The binder covers a patch on peptidase M4 from Sphingomonas, whose sequence here may represent a single domain. The patch combines strands bearing acidic and aromatic side chains with a proline-containing loop and short stretches of helix. The binder is a 66-residue helical miniprotein that meets this surface with its first and third helices.

Target sequence: MKPHILLPLLALSGALLPTAASAAPKPKLTMAQARAIALKRAPGAIKDAEYEHEGRGWRFSFDILQGKRIHEIGVDAMTGAIVEDKYEALDSKD

Starting binder: QLPKAERRRAKERFVRLFKAELRRQRASGLSVRELFLQFMRANPGFGIADSDFYDYEEELREVARQ

Modelled complex:
Amino acid sequence: MKPHILLPLLALSGALLPTAASAAPKPKLTMAQARAIALKRAPGAIKDAEYEHEGRGWRFSFDILQGKRIHEIGVDAMTGAIVEDKYEALDSKD
Amino acid sequence: QLPKAERRRAKERFVRLFKAELRRQRASGLSVRELFLQFMRANPGFGIADSDFYDYEEELREVARQ
């Protein structure tokens, strides 16, 4: 049994640290709702989907395979508006 | 930064482990989101962000109901 000197330190300091300022807001849309919007705009096989902060706000980002191309659709997480609509080649490395 | 595919696989592995933790924590009184954040902080090597919860929220809440 060792007395852990850090118990009072972490309990006090951790509650005040602003590092949790990166906490993502709860989206107004669900992933399922955003997915439906994206697929209506760009029908295909979803290869990746994530909730992320991009540009001016939070959005659901979808990579949708259409033939030989990935169609990237971004759906605003609060409004449902299409905020990104672009293509990339399948042979992209990154 | 890990390649996108490796990040996705790390997220999938993390979510599998967290589902097992959810099943153990059923009587905790904490919400699914609170448990996710605790597990994320306890397992920093996966590179999980708090926003990743919203990628999986629906399936995690389903597991919690079981």

All structures and outcomes here are computed, and none has been confirmed by experiment. Each variant is made from the baseline, the best design so far, and compared with it.

## Variant D55V

Asp55, in the binder's third helix, rests against target Glu50 and hydrogen-bonds to the backbone of target Tyr51. When it comes to D55V, predicted binding gets much better, and this variant becomes the baseline.

Valine lies across target Ala49, Glu50 and Tyr51. Elsewhere, binder Arg8 gains a hydrogen bond to the backbone of target Lys47, while binder Lys11 loses its salt bridge to target Glu50. The gain probably comes from replacing a negative charge beside that glutamate with a compact group that fits the strand.

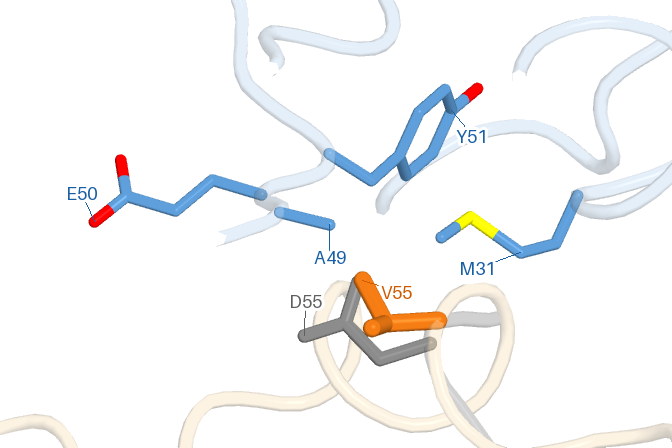
D55V beside target Met31, Ala49, Glu50 and Tyr51, with the old side chain gray, the new one orange and target residues blue. Dashes in these pictures mark polar contacts in a single prediction; the discussion ignores those that don't recur across predictions.

## Variant V55T

V55T exchanges a methyl group for a hydroxyl where binder Val55 lies on target Ala49, Glu50 and Tyr51. Given this mutation, predicted binding stays level, and the baseline keeps valine.

Threonine contacts target Glu50 and restores the hydrogen bond to the Tyr51 backbone. The binder's Lys11 salt bridge returns, its Arg8 hydrogen bond disappears, and its Asp52 comes near the like-charged target Glu50. What valine and threonine share, a small, branched, uncharged side chain, seems to matter more than hydrophobicity alone.

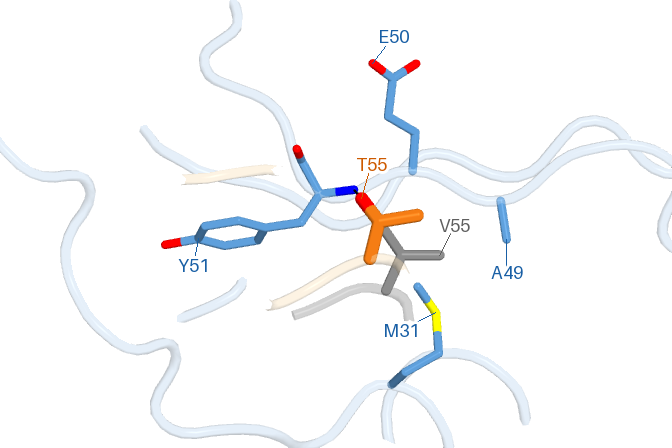
V55T with target Met31, Ala49, Glu50 and Tyr51.

## Variant D50R

Binder Asp50, also in the third helix, touches target Ser22 and hydrogen-bonds to the backbone of Ala24. With D50R, predicted affinity is diminished relative to the baseline.

The binder shifts, and arginine only grazes target Pro18. A carboxylate can accept a hydrogen bond from a backbone NH, whereas arginine's side chain is a donor, which plausibly explains the loss.

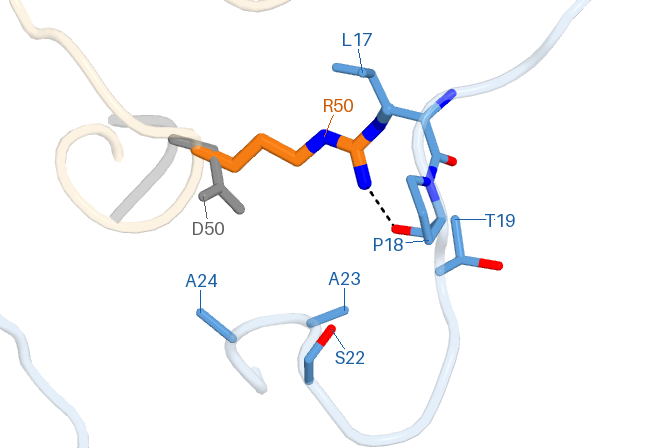
D50R with target Leu17, Pro18, Thr19, Ser22, Ala23 and Ala24.

## Variant Y54V

Binder Tyr54, in the third helix, nestles against target Pro25, Lys26, Pro27 and Tyr51. After Y54V, the binder is expected to bind far more loosely.

Valine touches target Pro27, Tyr51 and Phe60 but loses Pro25 and Lys26. Aromatic rings stack well against prolines, and valine is probably too small to span this loop.

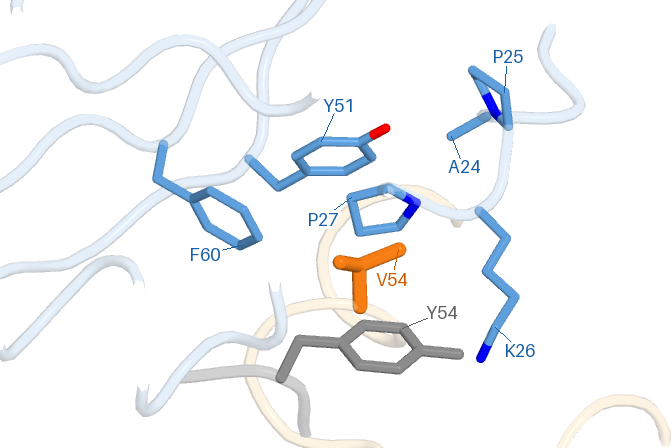
Y54V with target Ala24, Pro25, Lys26, Pro27, Tyr51 and Phe60.

## Variant Y54I

Y54I puts a somewhat larger aliphatic group in place of the binder ring that lies between the target's proline loop and Tyr51. The computed verdict is a large loss.

Isoleucine reaches the same target residues as valine, and the binder shifts. Extra carbon does not recover Pro25 or Lys26, suggesting that the site needs tyrosine's reach and flat shape.

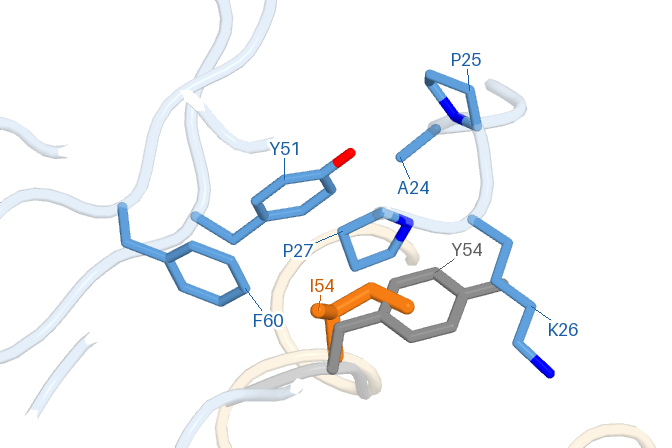
Y54I with target Ala24, Pro25, Lys26, Pro27, Tyr51 and Phe60.

## Variant Y54K

Y54K replaces binder Tyr54, the partner of target Pro25 through Pro27 and Tyr51, with a long, positive side chain. In short, the prediction is much worse.

Lysine makes no lasting contact, and the binder adopts a different placement. A flexible chain is presumably a poor substitute for the ring, and its charge may be unwelcome near target Lys26.

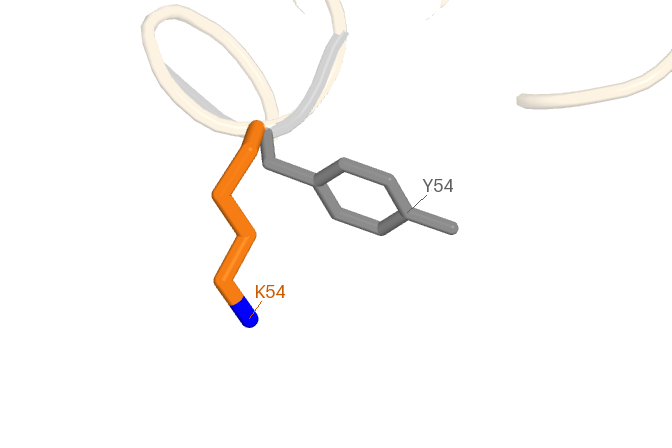
Y54K, with the old binder laid onto the new pose and no target residue near enough to draw.

## Variant D50H

D50H places an imidazole where binder Asp50 meets target Ser22 and the Ala24 backbone. For this mutation, modelled binding gets worse.

Histidine merely brushes target Ala21 and Ser22, and the binder moves. Although histidine can accept hydrogen bonds, it does not reproduce the one to Ala24, perhaps because its ring needs more room than a carboxylate.

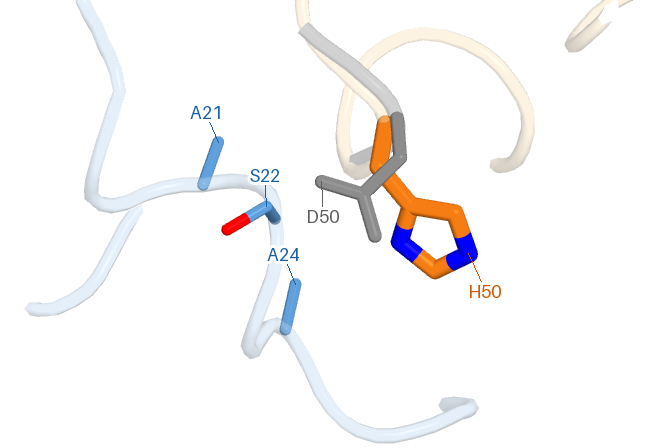
D50H, with the old binder laid onto the new pose, beside target Ala21, Ser22 and Ala24.

## Variant D50K

D50K reverses the charge of binder Asp50, which sits by target Ser22 and bonds to the Ala24 backbone. Predicted binding drops sharply.

Lysine finds no stable partner. All the replacements at this position lose the backbone hydrogen bond, so it is probably an important anchor. The contacts do not clearly explain why lysine fares worst.

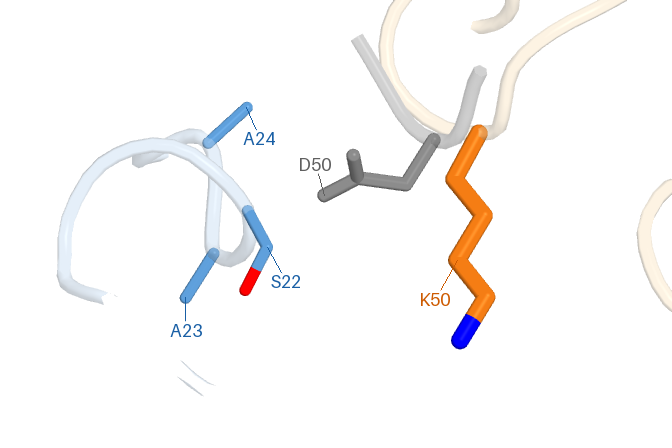
D50K with target Ser22, Ala23 and Ala24.

## Variant Y54E

Y54E introduces an acid where binder Tyr54 covers the target's proline loop and Tyr51. Predicted affinity is greatly diminished from the baseline.

Glutamate holds no persistent contact, even with target Lys26, and the binder docks differently. Since both charges and both aliphatic replacements fare badly, the common cause is most likely the missing ring.

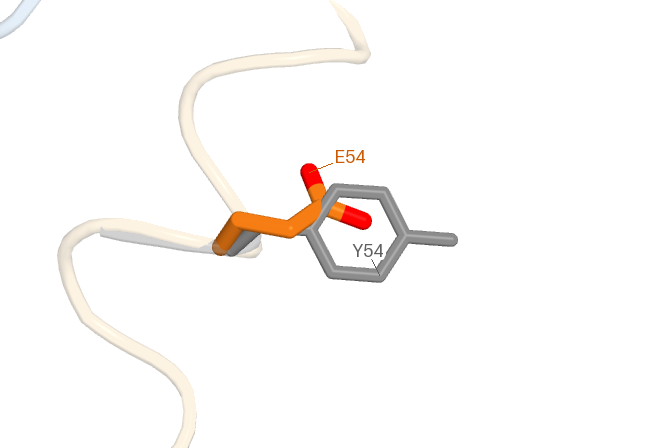
Y54E, with the old binder laid onto the new pose and no target residue near enough to draw.

## Variant A5Q

Ala5, in the binder's first helix, has no consistent contact with the target. After A5Q, the binder is expected to bind as before, and the baseline is unchanged.

The binder shifts, and glutamine just reaches Asp94 at the end of the target chain. So marginal a contact probably contributes little.

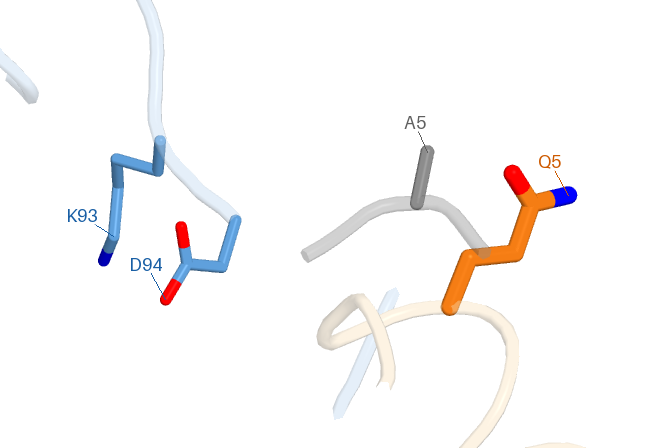
A5Q with target Lys93 and Asp94.

## Variant E58H

Binder Glu58, in the third helix, hydrogen-bonds to the backbone of target Ala32. The computed verdict on E58H is no change, so glutamate stays.

Histidine loses the bond and forms no regular contact in its place. Unlike the bond from binder Asp50, this one appears dispensable, perhaps because it lies at the edge of the interface.

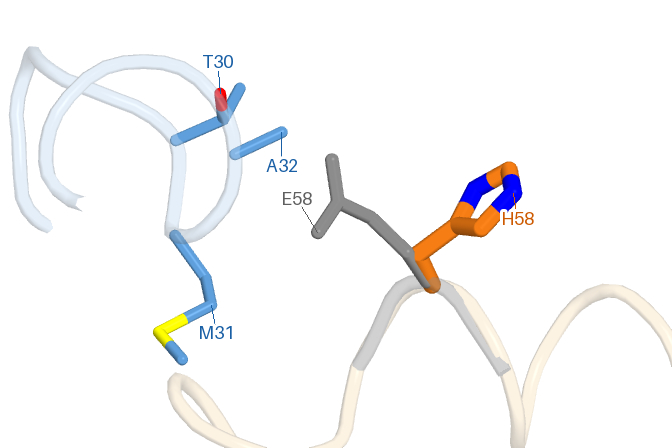
E58H with target Thr30, Met31 and Ala32.

## Variant S51A

Binder Ser51, in the third helix, touches target Tyr51 and Trp58 and hydrogen-bonds to the Tyr51 backbone. In a word, the prediction for S51A is better, and this variant becomes the baseline.

Alanine keeps only the contact with target Tyr51, so the contacts alone do not explain the gain. Alanine favors helices more than serine does, and its methyl group may sit against the aromatic ring without the cost of stripping water from a hydroxyl.

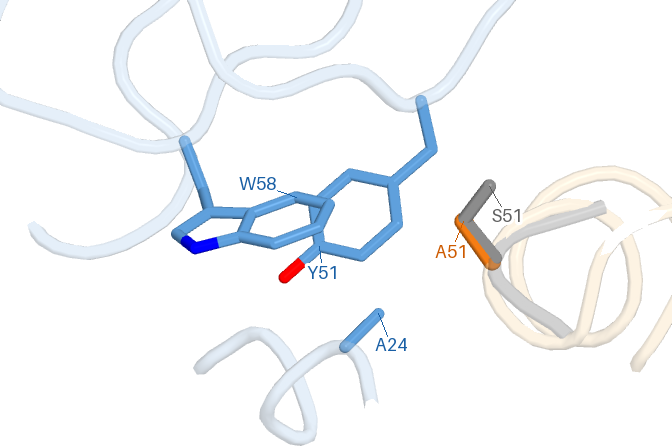
S51A with target Ala24, Tyr51 and Trp58.

## Variant A51D

A51D adds a carboxylate where binder Ala51 meets target Tyr51. With this mutation, predicted binding gets much worse.

Aspartate presses against target Tyr51 and Trp58, and the binder shifts. Binder Glu58 gains contact with target Thr30, while binder Asp50 loses contact with Ala23. The order of alanine, then serine, then aspartate suggests that this aromatic surface disfavors added polarity or bulk.

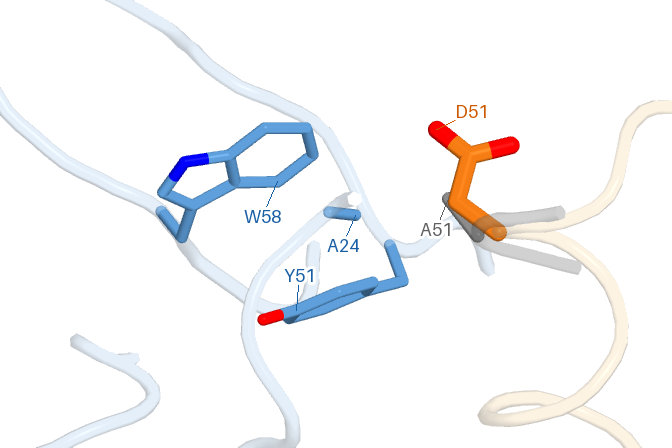
A51D with target Ala24, Tyr51 and Trp58.

## Variant R8H

In the current baseline, Arg8 of the binder's first helix leans on target Asp48. Given R8H, modelled binding stays level, and arginine remains.

Histidine keeps that contact and adds a hydrogen bond to Asp48. The new bond may simply offset the loss of a full positive charge near the acid.

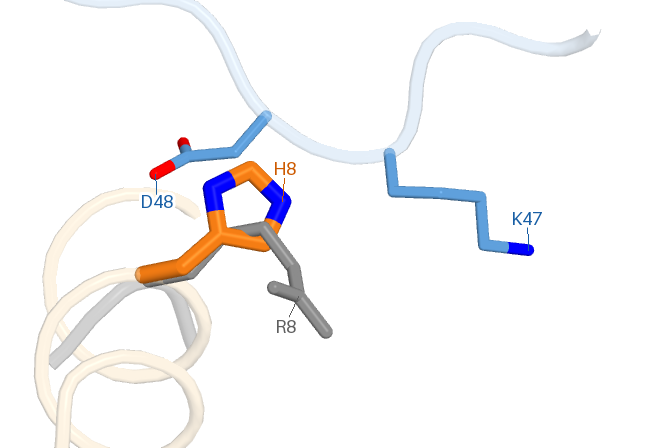
R8H with target Lys47 and Asp48.

## Variant A5Y

A5Y places a large ring at binder Ala5, which has no regular target partner. Predicted affinity is retained, and the baseline stands.

Tyrosine finds no partner either, and binder Asp50 loses its contact with target Ala23 at no evident cost. As glutamine also suggests, position 5 seems to lie outside the working interface.

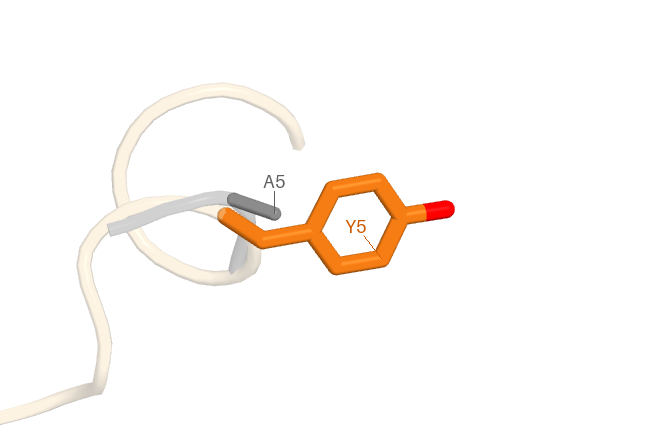
A5Y, with the old binder laid onto the new pose and no target residue near enough to draw.

## Variant R16A

Arg16, in the binder's first helix, makes no sustained contact with the target. After R16A, the binder is expected to bind as before, so the mutation is not carried forward.

Alanine likewise stays clear of the target, which presumably leaves the interface undisturbed.

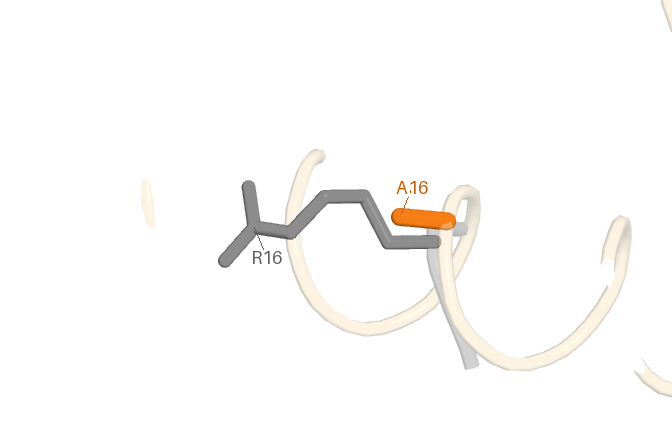
R16A, with no target residue near enough to draw.

## The resulting design

The best design carries D55V and S51A. It is predicted to bind far better than the starting binder, with a confidently modelled interface.

Final binder: QLPKAERRRAKERFVRLFKAELRRQRASGLSVRELFLQFMRANPGFGIADADFYVYEEELREVARQ

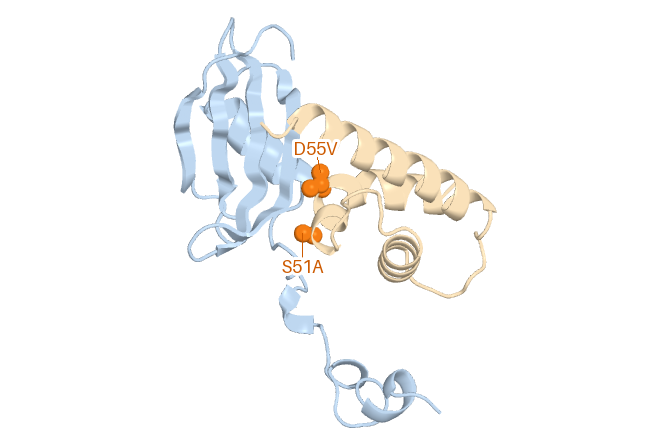
The final complex, with the target pale blue, the binder pale orange and the side chains that differ from the start as orange spheres.

## What the target wants

The predictions favor an interface carried by the binder's third helix. Position 50 prefers aspartate, hydrogen-bonded to the backbone of target Ala24. Position 51 prefers a small, nonpolar alanine against target Tyr51. Position 54 needs tyrosine's broad contact with target Pro25, Lys26, Pro27 and Tyr51, although other aromatics are untested. Position 55 suits a small, branched, uncharged residue, either threonine or valine, with valine resting on target Met31, Ala49, Glu50 and Tyr51 in the final model.

Around this core, binder Lys4 and Glu57 form salt bridges with target Asp63 and Lys26, respectively, but no variant tests their value. Binder positions 5, 8, 16 and 58 tolerate the substitutions tried. The predictions argue against aspartate at binder positions 51 and 55, basic or bulky residues at 50, and aliphatic or charged residues at 54.